# Side-chain swaps in a minibinder against Cas2

The target is the CRISPR-associated endonuclease Cas2 from Coriobacteriia.

Target sequence: MGVLRKSERSFGRTLGPSPSENKFYILVMFDIASRRKYTLLVRLLKRYSHRIQNSVFEGHLKPADIKMLLDEVEKLMRSERYFDPNDKVRIYKISGGCRAIIFGECETSDDDLSSDIFI

Starting binder, the first reference: GNVVEEEYSAEKLERAAREFVELLRKNFGDPEGLEVLERNPDLAKRAVLLAFALYEQMKRKGLSEKDIKEAMRMLKEYIRRAARQQ

All structures, and all verdicts on how a swap affects binding, are computed rather than measured.

## Trial 1: Y8F/A10P/F52A

Q: Binder Y8, on the strand, touches target C98 and L113. A10 in helix 1 meets target G96, and F52 in helix 3 meets target Y92, L113 and D116. What does Y8F/A10P/F52A do?

A: Predicted binding is about the same, so the reference stays. F8 keeps the old contacts, P10 adds target G97, and A52 only grazes target L113. Gains and losses may cancel.

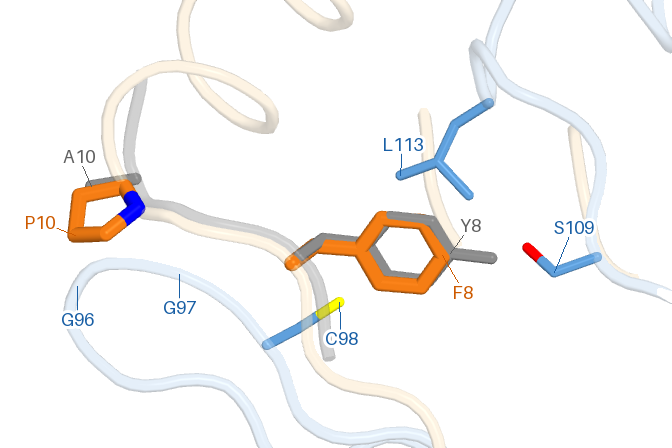
Y8F and A10P near target G96, G97, C98 and L113, with old side chains gray, new ones orange and target residues blue. These views use one predicted model apiece and draw its polar contacts as dashes; some don't hold up in repeat predictions, and the text doesn't count them.

## Trial 2: K45R/Y55F

Q: In helix 3, K45 hydrogen-bonds to the backbone of target G96, and Y55 rests on target D116. How does K45R/Y55F fare?

A: It is predicted to bind worse and is dropped. R45 merely brushes target S95 and G96, and F55 has no lasting contact. Either loss could be responsible.

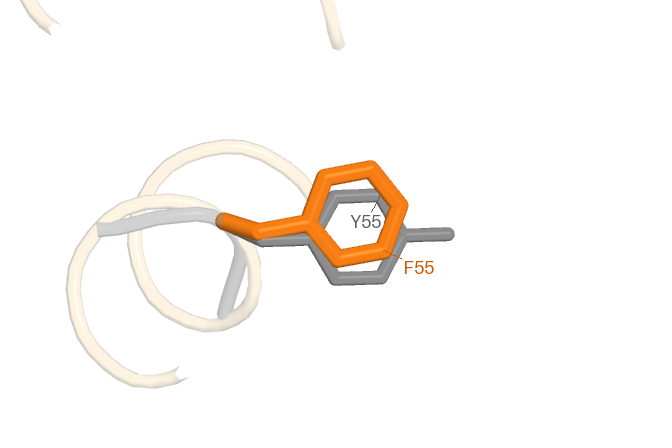
Y55F, with the old binder overlaid on the new pose and no target residue near enough to draw.

## Trial 3: Y8W

Q: Binder Y8 pairs its backbone with target C98 and lies against C98 and L113. What follows from Y8W?

A: The swap is expected to enhance affinity and gives a new reference. W8 has the same partners, while binder F20 gains target F118 and binder L54 gains target M29. The larger ring may subtly reseat the binder.

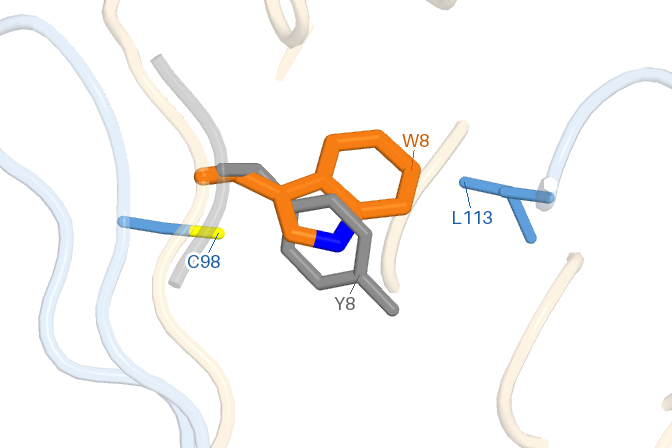
Y8W beside target C98 and L113.

## Trial 4: L49I/Y55R/Q57R

Q: Along helix 3, L49 touches target Y92, I94 and C98, Y55 touches target D116 and I117, and Q57 touches target M29. What about L49I/Y55R/Q57R?

A: This design is predicted to bind better and becomes the reference. I49 and R57 keep the old packing, R55 hydrogen-bonds to the backbone of target D112, and binder R46 gains a salt bridge to target E58. Arginine may suit the acidic stretch around D112, but no swap can be credited alone.

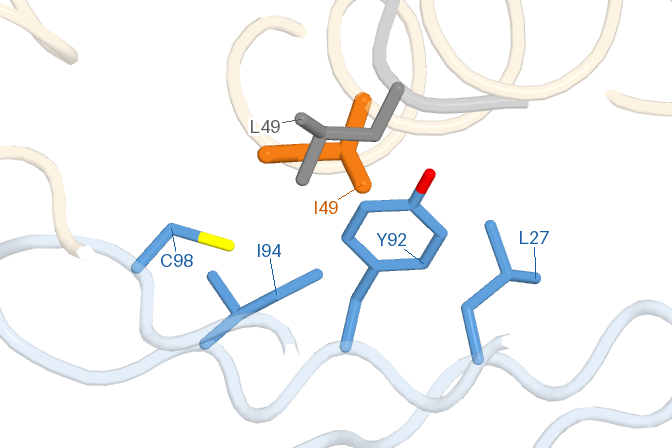
L49I among target L27, Y92, I94 and C98.

## Trial 5: W8F/R60S

Q: Binder W8 sits on target C98 and L113. R60 in helix 3 forms a salt bridge with target D31, close to the target's positive K88 and R90. Does W8F/R60S matter?

A: Expected affinity hardly moves, and the reference stands. F8 retains the contacts, while S60 has no steady partner. Removing an attraction and a repulsion together may balance out.

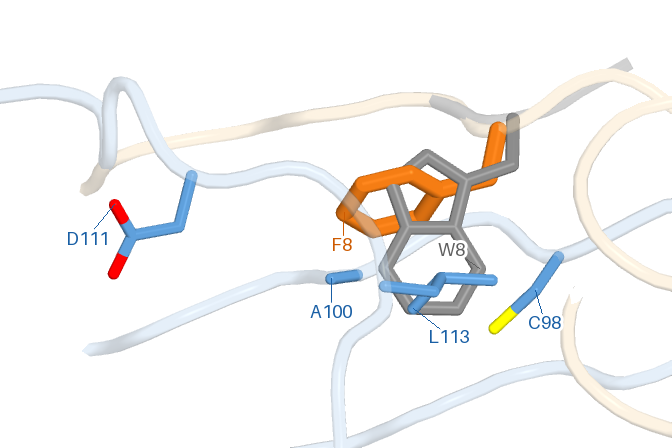
W8F with target C98, A100, D111 and L113.

## Trial 6: L54V/E56A

Q: In helix 3, L54 contacts target M29 and F118, and E56 hydrogen-bonds to target S109 near the like-charged D111. What comes of L54V/E56A?

A: The pair is predicted to bind far worse and is discarded. Neither new residue holds a contact, and the pose shifts. The shorter side chains probably fail to reach the target, though their effects are not separated.

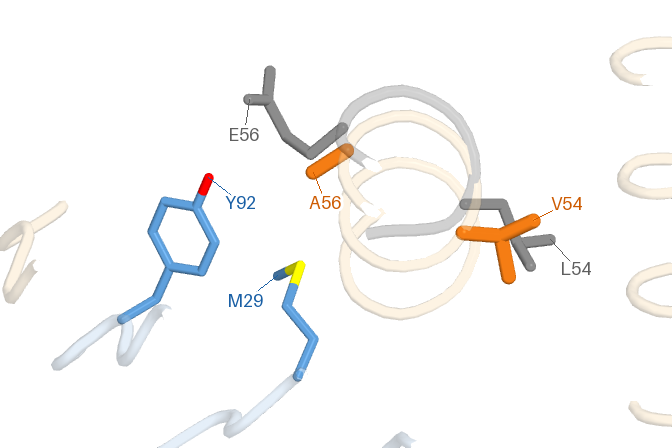
L54V/E56A near target M29 and Y92, with the old binder overlaid on the new pose.

## Trial 7: E5V

Q: On the binder strand, E5 forms a salt bridge with target R99 and leans on target I101. How does E5V compare?

A: It is expected to reduce affinity, so E5 stays. The pose shifts, V5 meets target L70, and the strand loses its backbone bonds to target I102 and G104. The glutamate may help align the strand.

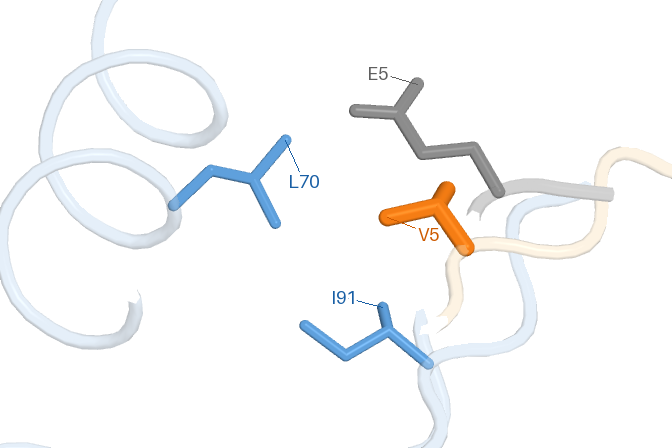
E5V near target L70 and I91, with the old binder overlaid on the new pose.

## Trial 8: A51G

Q: A51 in helix 3 nestles against target F118. What happens with A51G?

A: Predicted binding is worse, and the swap is set aside. G51 only skims target I117 and F118. Glycine removes a packing methyl group and may also loosen the helix.

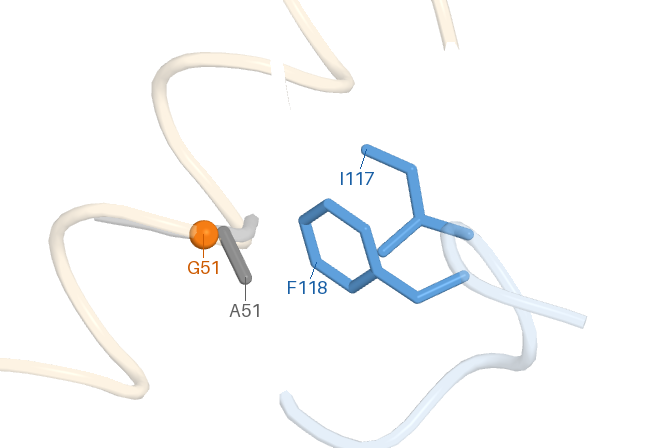
A51G beside target I117 and F118.

## Trial 9: L23Q/F52H

Q: L23 in helix 1 has no steady target partner, while F52 in helix 3 touches target Y92 and L113. What is the effect of L23Q/F52H?

A: The pair is expected to enhance affinity and joins the reference. Q23 hydrogen-bonds to target S115, and H52 keeps the ring packing while adding a hydrogen bond to target Y92. Either new bond, or both, may account for the gain.

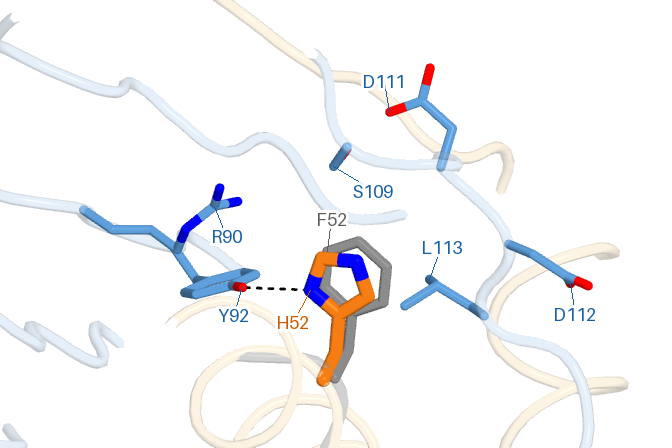
F52H with target residues including R90, Y92 and L113.

## Trial 10: E6I/L54A

Q: Binder strand residue E6 forms a salt bridge with target R90, pairs with the backbone of A100 and touches I102. Binder L54 rests on target M29. Where does E6I/L54A lead?

A: A large drop in affinity is predicted, so neither swap is kept. In a different pose, I6 pairs with target I91 and K93, and A54 meets target F118. Losing the salt bridge may misalign the strand, but shortening L54 could also contribute.

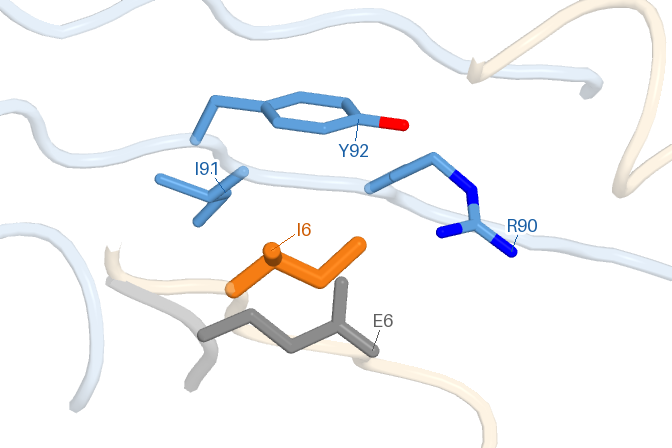
E6I near target R90, I91 and Y92, with the old binder overlaid on the new pose.

## Trial 11: W8M

Q: Binder W8 now lies against target Y92, C98, A100 and L113. How does W8M do?

A: It is predicted to bind worse, and W8 remains. M8 keeps the backbone bond to target C98 but packs only against L113. With phenylalanine tolerated earlier, this site seems to prefer an aromatic ring.

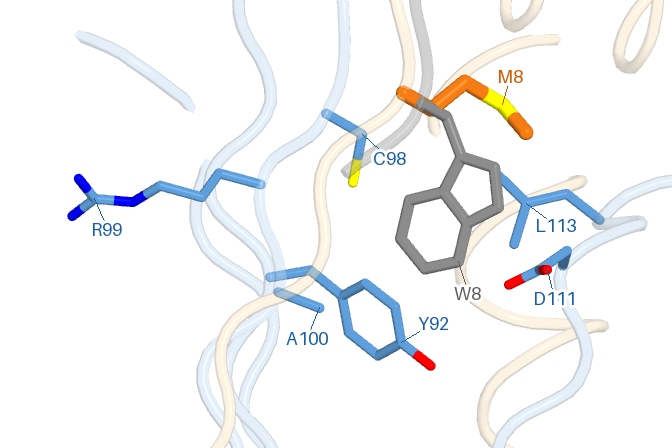
W8M with target residues including Y92, C98, A100 and L113.

## Trial 12: A53K

Q: A53 in helix 3 sits against target M29 and Y92, and its backbone hydrogen-bonds to Y92. What does A53K bring?

A: The swap is expected to reduce affinity sharply and is rejected. The variant cannot be placed reliably, so its contacts are unknown. A long, charged side chain probably does not fit this snug spot.

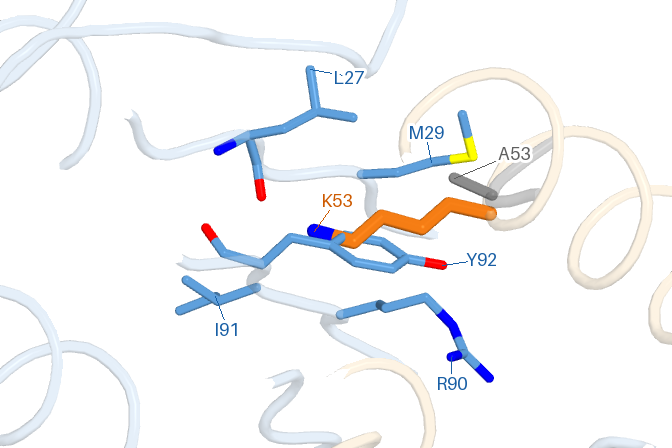
A53K overlaid on the reference pose, near target L27, M29, R90 and Y92.

## Trial 13: K59R

Q: K59 in helix 3 makes no lasting target contact. Does K59R change anything?

A: Predicted binding is essentially unchanged, and the reference stays. R59 just brushes target D110, suggesting a peripheral position.

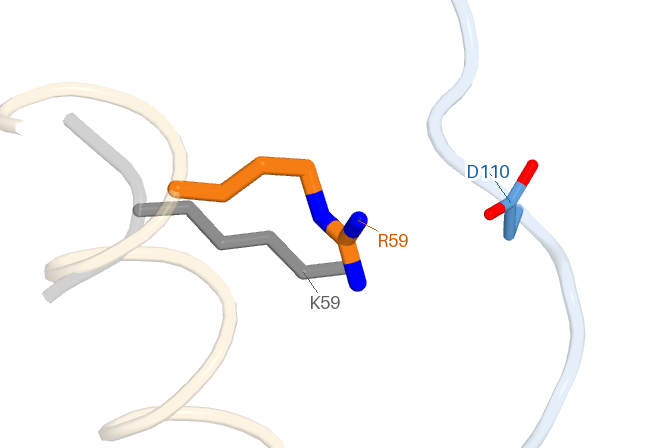
K59R beside target D110.

## Trial 14: A10P/Y78F

Q: Binder A10 touches target G96. Y78 in helix 4 hydrogen-bonds to target Y25 and E58 and rests on I52. What results from A10P/Y78F?

A: Similar affinity is expected, and neither swap is adopted. P10 adds target G97, while F78 keeps target I52 but loses both hydrogen bonds. Those bonds may be dispensable, or offset by new contacts such as binder E19 with target S114.

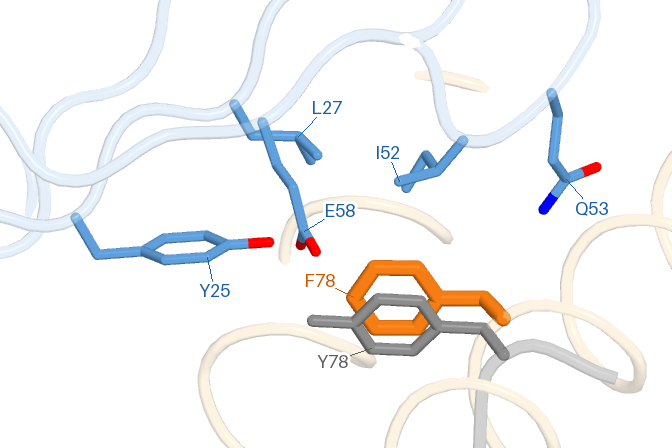
Y78F with target residues including Y25, I52 and E58.

## Trial 15: L50F

Q: L50 in helix 3 contacts target L27. How is L50F received?

A: It is predicted to bind about equally well, so L50 stays. F50 also reaches target M29, but losses elsewhere, including binder E56's salt bridge to target R90, may cancel the benefit.

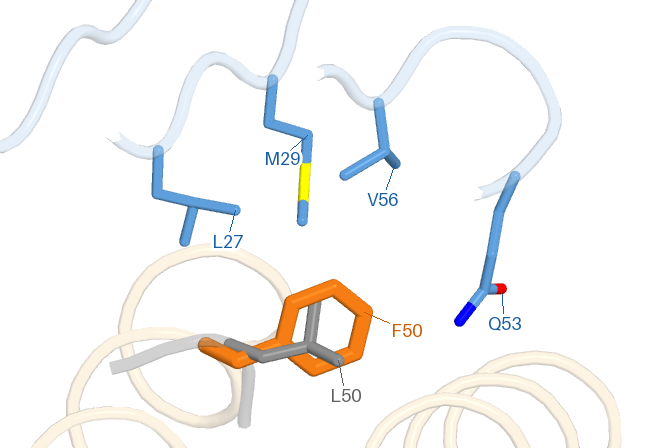
L50F among target L27, M29, Q53 and V56.

## Trial 16: R46N

Q: R46 in helix 3 lies against target Y25. What does R46N do?

A: Reduced affinity is predicted, and R46 is retained. N46 still touches Y25, so the local contact does not explain the result. Losses elsewhere, such as binder I49's contact with target L27, may contribute.

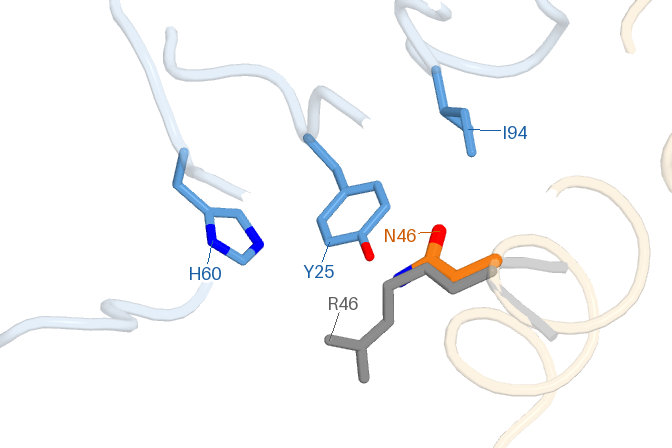
R46N near target Y25, H60 and I94.

## The final design

The best design is the reference from trial 9, carrying Y8W/L23Q/L49I/F52H/Y55R/Q57R. It is predicted to bind far better than the start, with a confidently modelled interface.

Final sequence: GNVVEEEWSAEKLERAAREFVEQLRKNFGDPEGLEVLERNPDLAKRAVILAHALRERMKRKGLSEKDIKEAMRMLKEYIRRAARQQ

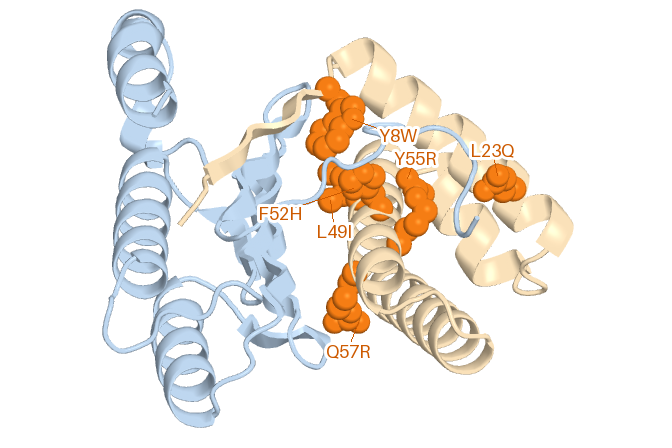
The final complex, with the target pale blue, the binder pale orange and side chains that differ from the start as orange spheres.

## What this target wants

The predictions favor a binder whose residues 2 to 8 pair backbone to backbone with target C98 to G104. This stretch does best with glutamate at 5, possibly also at 6, and an aromatic ring at 8, where tryptophan outperforms tyrosine.

They also favor a helix 3 that covers target L27, M29, Y92 and I94, using hydrophobic side chains at binder positions 49, 50 and 54 and a small alanine at 53, with R46 and A51 retained. Binder Q23, H52 and R55 offer hydrogen bonds, though each arrives alongside other swaps. Binder positions 10, 59, 60 and 78 appear more tolerant.

The models argue against valine at 5, methionine at 8, asparagine at 46, glycine at 51, the K45R/Y55F pair and especially lysine at 53. Shortening L54 while removing the glutamate at 6 or 56 is also predicted to be very costly.